# Substitutions at the Interface between a Nanobody and a Regulator of Ribonuclease Activity B Domain

The target is a Regulator of ribonuclease activity B domain-containing protein from *Sphingomonas*; the sequence shown may be one domain of it. The binder is a nanobody of 126 residues. Both chains are numbered sequentially, so binder positions do not follow an antibody numbering scheme.

Target sequence: MTDEQLAEHFAEDDTLLEHLAGDGDRHEIPRDVDVGFVGDPEKLEALADALEAQGWDADEVYEGDDGEHVLEVVREQAITRELIHALTAGMLQIAEKYGVTYDGWGCHLEAGTDH

Starting nanobody sequence: QVQLQESGGGLVQAGGSLRLSCAASGNTFGLYLMGWYRQAPGKERELVASILTSNSFLYADSVKGRFTISRDNAKNTVYLQMNSLKPEDTAVYYCAAATLEEILETGVSSSNLPYWGQGTQVTVSS

No experiment informs this account: the structures and the effects on binding are all computational predictions.

## The site and the starting interface

The site combines a helical face of the target, from Glu12 to Asp23, with strand residues Asp34 and Asp103 to His108, and the adjoining Leu109. It mixes acidic side chains (Glu12, Glu18, Asp23, Asp34, Asp103) with nonpolar or aromatic ones (Leu16, Leu20, Trp105).

In the starting model, CDR2 of the nanobody does most of the work. Phe57 and Tyr59 pair with the target strand through their backbones, while Leu58 lies against Leu16, His19 and Leu20. CDR1 and CDR3 cover the helices. Each mutant below is compared with the parent sequence, meaning the best-ranked design at that point.

## The CDR3 end at Asp23 and the CDR2 turn at Asp103 to Trp105

The first mutant carries Ser110→Thr, in CDR3. It ranks lower than the parent sequence, which stays unchanged. Ser110 hydrogen-bonds to target Asp23 through both side chain and backbone, whereas Thr110 has no confidently predicted placement. Thr keeps the hydroxyl, so its extra bulk may be the difficulty.

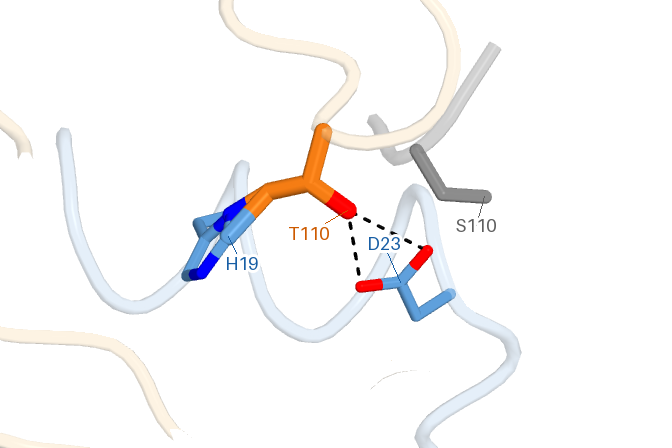
Close-up of Ser110→Thr near target His19 and Asp23, with the old side chain in gray, the new one in orange and the target residues in blue. Dashes in these pictures mark polar contacts in a single prediction; the description keeps to bonds found in a majority of the models.

Ser56→Glu, in CDR2, also ranks lower and is not kept. The side chain of Ser56 hydrogen-bonds to the backbone of target Trp105; the model gives Glu56 no reliable position. A negative charge is probably unwelcome so near Glu12 and Asp13.

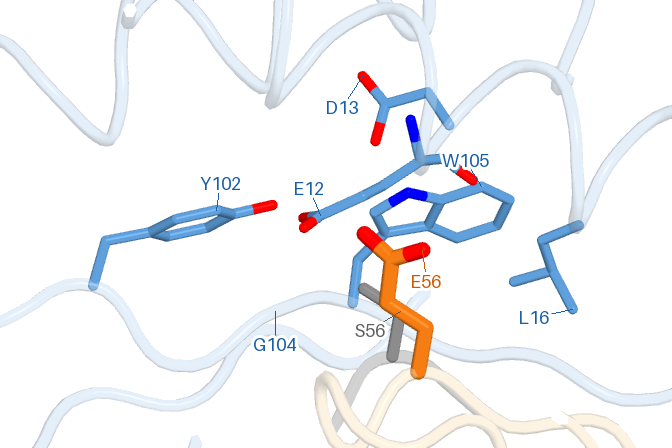
Close-up of Ser56→Glu with target residues including Glu12, Leu16 and Trp105.

The next mutant joins Ser54→Asn to Ser110→Asp. It comes out behind in the prediction, and the parent sequence stands. Ser54 only grazes Glu12, Asp103 and Gly104, while Ser110 holds its hydrogen bonds to Asp23. Neither replacement is placed with confidence. Asp110 would probably be repelled by Asp23, although the pair does not show which substitution costs more.

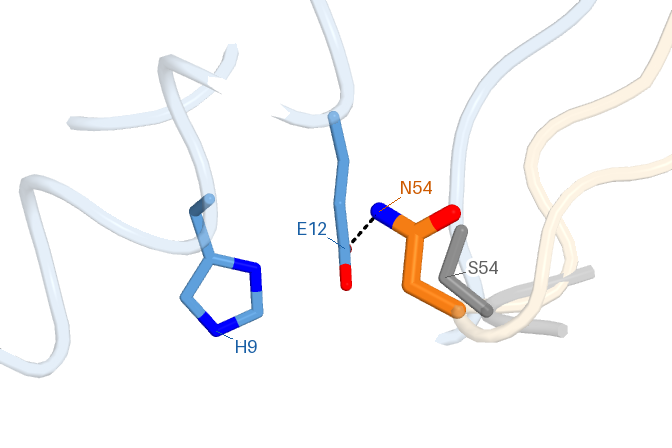
Close-up of Ser54→Asn with target His9 and Glu12.

Asn55→Asp is then combined with Ser56→Gly, and this mutant ranks lower too; neither substitution is retained. In the parent sequence, Asn55 hydrogen-bonds to target Asp103 and Ser56 to the Trp105 backbone. No trustworthy contacts are modelled for Asp55 or Gly56. Asp55 would set like charges together, and Gly56 has no side chain to bond with, so either could contribute.

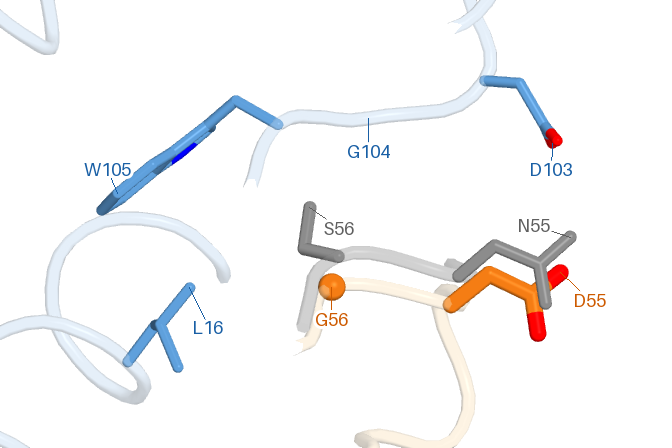
Close-up of Asn55→Asp and Ser56→Gly with target Leu16, Asp103, Gly104 and Trp105.

## The CDR2 strand against Leu16, Leu20 and Trp105

Leu58→Met ranks higher, and Met58 enters the parent sequence. Leu58 packs against target Leu16, His19 and Leu20; Met58 keeps all three and adds Leu109. That extra nonpolar contact may explain the gain, which comes despite the loss of the Ser110 backbone hydrogen bond to Asp23.

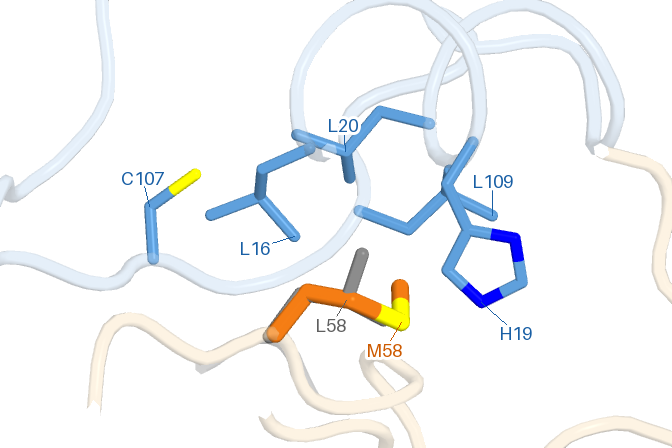
Close-up of Leu58→Met with target Leu16, His19, Leu20, Cys107 and Leu109.

Ser56→Leu arrives together with Met58→Val. The mutant comes out ahead in the prediction, and both substitutions are carried forward. Leu56 gives up the serine's hydrogen bond to the Trp105 backbone but packs on Glu12, Leu16 and Trp105. Val58 keeps Leu16, Leu20 and Leu109, exchanging His19 for His108. More nonpolar cover over Leu16 and Trp105 is a likely benefit, but the two contributions cannot be separated.

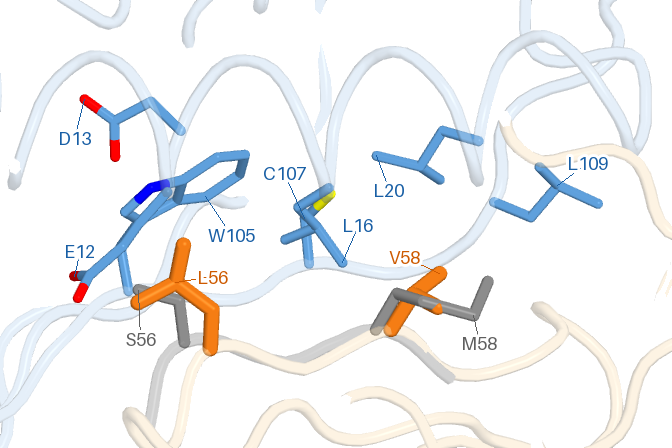
Close-up of Met58→Val and Ser56→Leu with target residues including Glu12, Leu16, Leu20 and Trp105.

Asn55→Thr and Phe57→Leu are introduced as a pair. This mutant ranks far lower, so the parent sequence is kept. Asn55 hydrogen-bonds to Asp103, and Phe57 packs on Trp105 and Gly106 while its backbone pairs with Trp105 and Cys107. Both new residues lack a confident placement. Losing the aromatic ring beside Trp105 may be costly, though the change at Asn55 could share the blame.

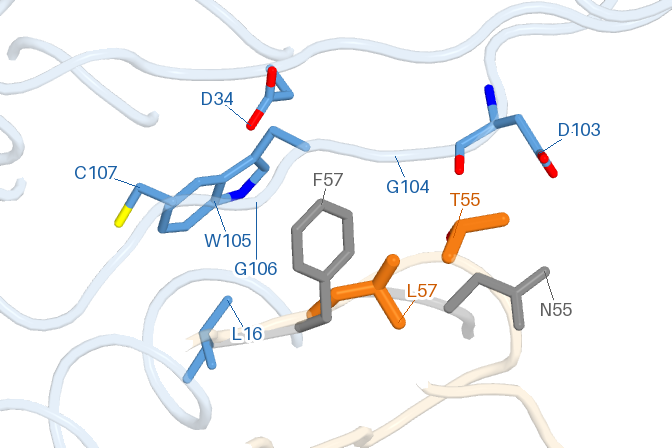
Close-up of Phe57→Leu and Asn55→Thr with target residues including Asp34, Asp103, Trp105 and Cys107.

Tyr32→Phe, in CDR1, is paired with Phe57→Tyr. The mutant ranks level with the parent sequence and does not replace it. Phe32 still packs on target Thr15. Tyr57 retains the contacts of Phe57 and adds packing and a hydrogen bond to Asp34. An aromatic ring seems to be what position 57 needs, with no visible net profit from the hydroxyl.

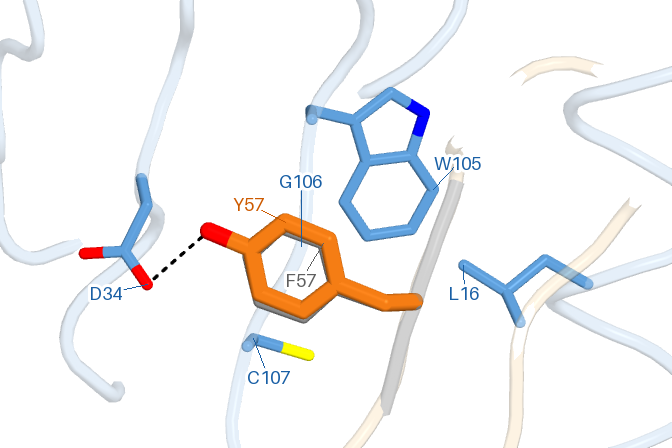
Close-up of Phe57→Tyr with target Leu16, Asp34, Trp105, Gly106 and Cys107.

## The Glu12 end of CDR2 and the CDR3 loop

Thr53→Pro ranks higher and joins the parent sequence. Thr53 has no steady contact with the target, and Pro53 merely brushes Glu12. The clearer changes are in its neighbours: Tyr32 and Leu52 now pack on Glu12, and Leu52 also reaches Leu16, while framework Leu47 loses Asp23. Any benefit therefore probably comes through those neighbours.

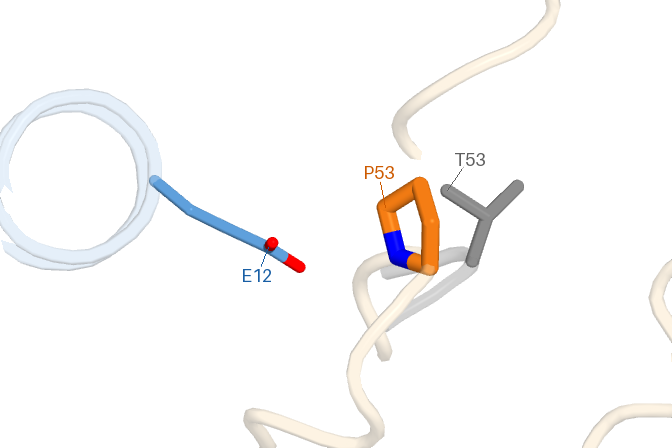
Close-up of Thr53→Pro with target Glu12.

Ser54→Asp is tested alongside Ser110→Gly. The prediction separates this mutant little, if at all, from the parent sequence, which is retained. Ser54 now hydrogen-bonds to Glu12 through side chain and backbone. Asp54 keeps the backbone bond and packs there, but brings like charges together. Gly110 loses the serine's hydrogen bond to Asp23. That bond may thus be worth little, unless a gain at position 54 hides its loss.

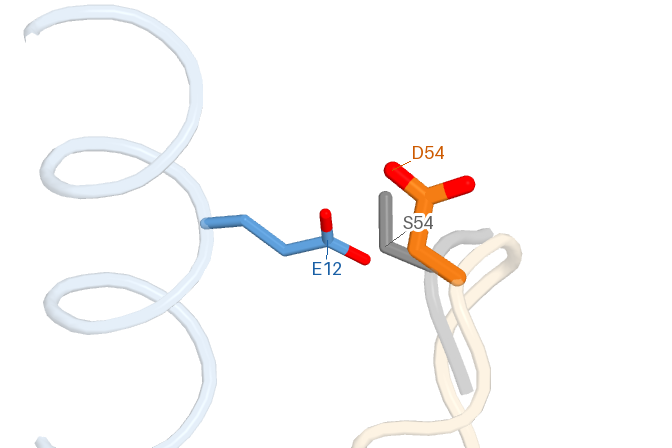
Close-up of Ser54→Asp with target Glu12.

Leu104→Glu and Val108→Pro, both in CDR3, come next. The mutant ranks higher, and both enter the parent sequence. Neither Leu104 nor Glu104 makes a steady target contact. Val108 has none in this parent either, but Pro108 packs on Thr15, Glu18 and His19, and its backbone hydrogen-bonds to His19. The visible gain lies at position 108, yet a contribution from Glu104 cannot be excluded.

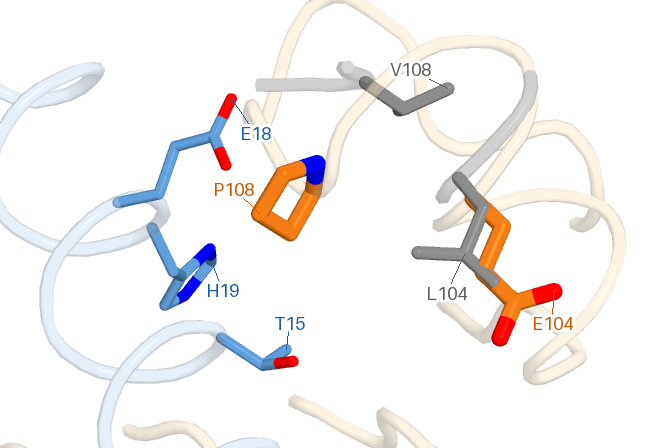
Close-up of Val108→Pro and Leu104→Glu with target Thr15, Glu18 and His19.

## The central contacts at His19, Leu16 and Glu18

Ser50→Leu, in CDR2, ranks lower, and Ser50 remains. This serine packs on target His19 and hydrogen-bonds to it; Leu50 has no steady contact. A nonpolar side chain cannot replace that hydrogen bond, which probably accounts for some of the loss.

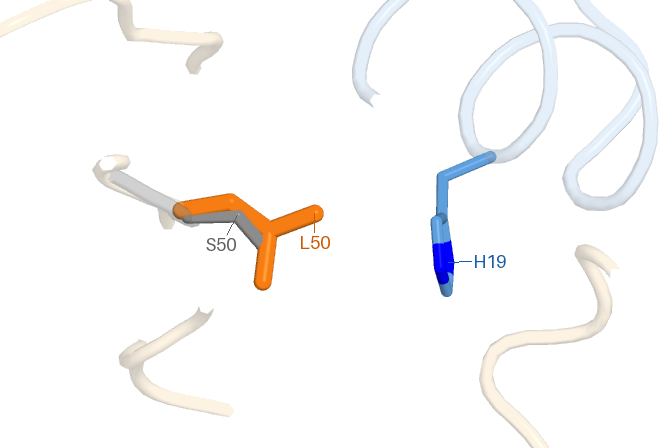
Close-up of Ser50→Leu with target His19.

Ser50→Met is combined with Tyr59→Trp. The mutant comes out behind in the prediction, leaving the parent sequence as it was. Met50 packs on His19 without the hydrogen bond. Trp59 keeps the backbone pairing with Cys107 and Leu109, and adds packing on Gly106, Cys107 and His108. Meanwhile Lys64 loses His108 and Pro108 loses Thr15. The added bulk may disturb these neighbours, but the pair leaves the source of the loss open.

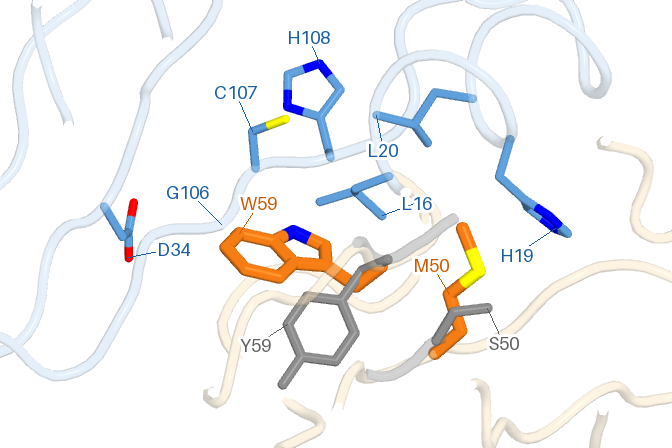
Close-up of Tyr59→Trp and Ser50→Met with target residues including His19, Gly106, Cys107 and His108.

Leu56→Gln, a single substitution, ranks lower and is not adopted. Gln56 still packs on Glu12 and Trp105 but no longer on Leu16. A polar side chain is probably a poorer partner for this nonpolar surface.

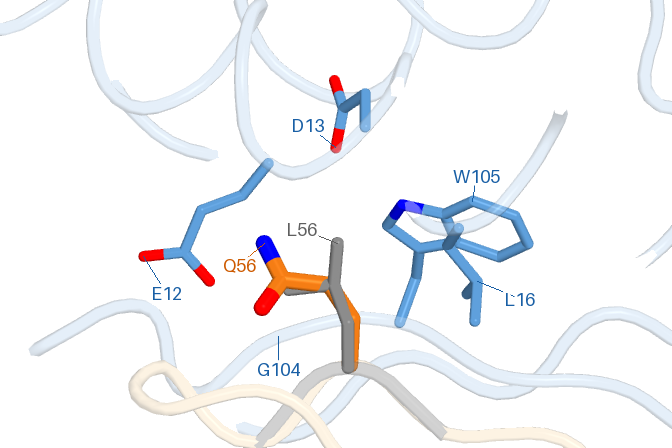
Close-up of Leu56→Gln with target residues including Glu12, Leu16 and Trp105.

Leu52→Ala ranks far lower, and Leu52 is kept. Leu52 packs on Glu12, Thr15 and Leu16, whereas Ala52 only skims Glu12. Contacts from Tyr32 to Glu12 and from Val58 to Leu16 vanish as well. The smaller side chain probably leaves too little nonpolar surface to cover the helix.

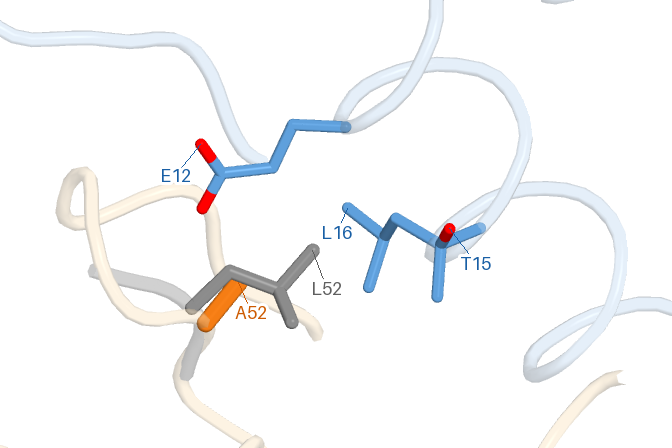
Close-up of Leu52→Ala with target Glu12, Thr15 and Leu16.

Gly107→Lys, in CDR3, ranks lower, so Gly107 stays. Gly107 hardly meets Glu18, while Lys107 forms a salt bridge with it. Elsewhere, Ser50 no longer packs on His19, Pro108 leaves Thr15 and Leu47 leaves Asp23. The larger side chain may unsettle its surroundings, though the contacts do not settle the matter.

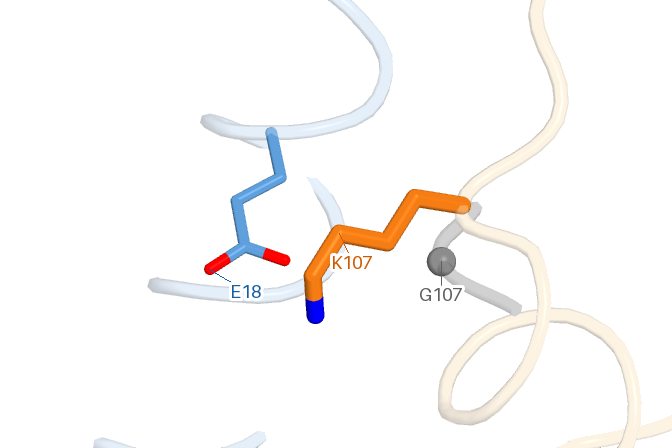
Close-up of Gly107→Lys with target Glu18.

## The complete interface

The best-ranked design carries Pro53, Leu56, Val58, Glu104 and Pro108. It ranks far higher than the starting nanobody, and its interface is predicted with confidence.

Final nanobody sequence: QVQLQESGGGLVQAGGSLRLSCAASGNTFGLYLMGWYRQAPGKERELVASILPSNLFVYADSVKGRFTISRDNAKNTVYLQMNSLKPEDTAVYYCAAATLEEIEETGPSSSNLPYWGQGTQVTVSS

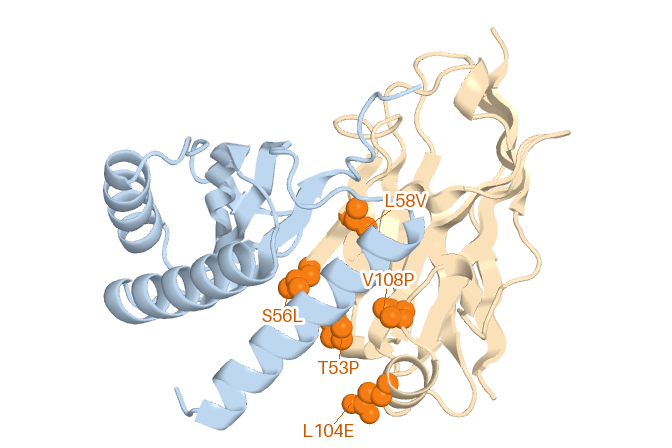
The whole final complex, with the target in pale blue, the binder in pale orange and the side chains that differ from the start as orange spheres.

## What this target wants from a binder

The predictions favor a nonpolar CDR2 surface against the target's helix and Trp105. Position 52 needs a side chain larger than Ala, and Leu serves. Position 56 favors Leu over Gln in the final setting. Position 58 accepts Met or Val, although Val was tested only alongside Leu56. Position 57 appears to want an aromatic ring, Phe or Tyr, against Trp105.

Polar contacts matter at selected points. Ser50 suits His19 better than Leu does, and Met fares no better in its paired test. Asn55 is worth keeping opposite Asp103, though both alternatives were tried only in pairs. At position 110, Ser is a sound choice and Thr a poorer one; Gly may be tolerated. In CDR3, Pro108 is favored against Thr15, Glu18 and His19, with the reservation that it arrived with Glu104.

The main thing to avoid is added negative charge facing the acidic patches: Glu56 ranks lower alone, as do the pairs containing Asp55 or Asp110, while the pair with Asp54 merely breaks even. Nor is a new contact enough by itself. Lys107 gains a salt bridge and still ranks lower, so a substitution is best judged by what it does to its neighbours as well.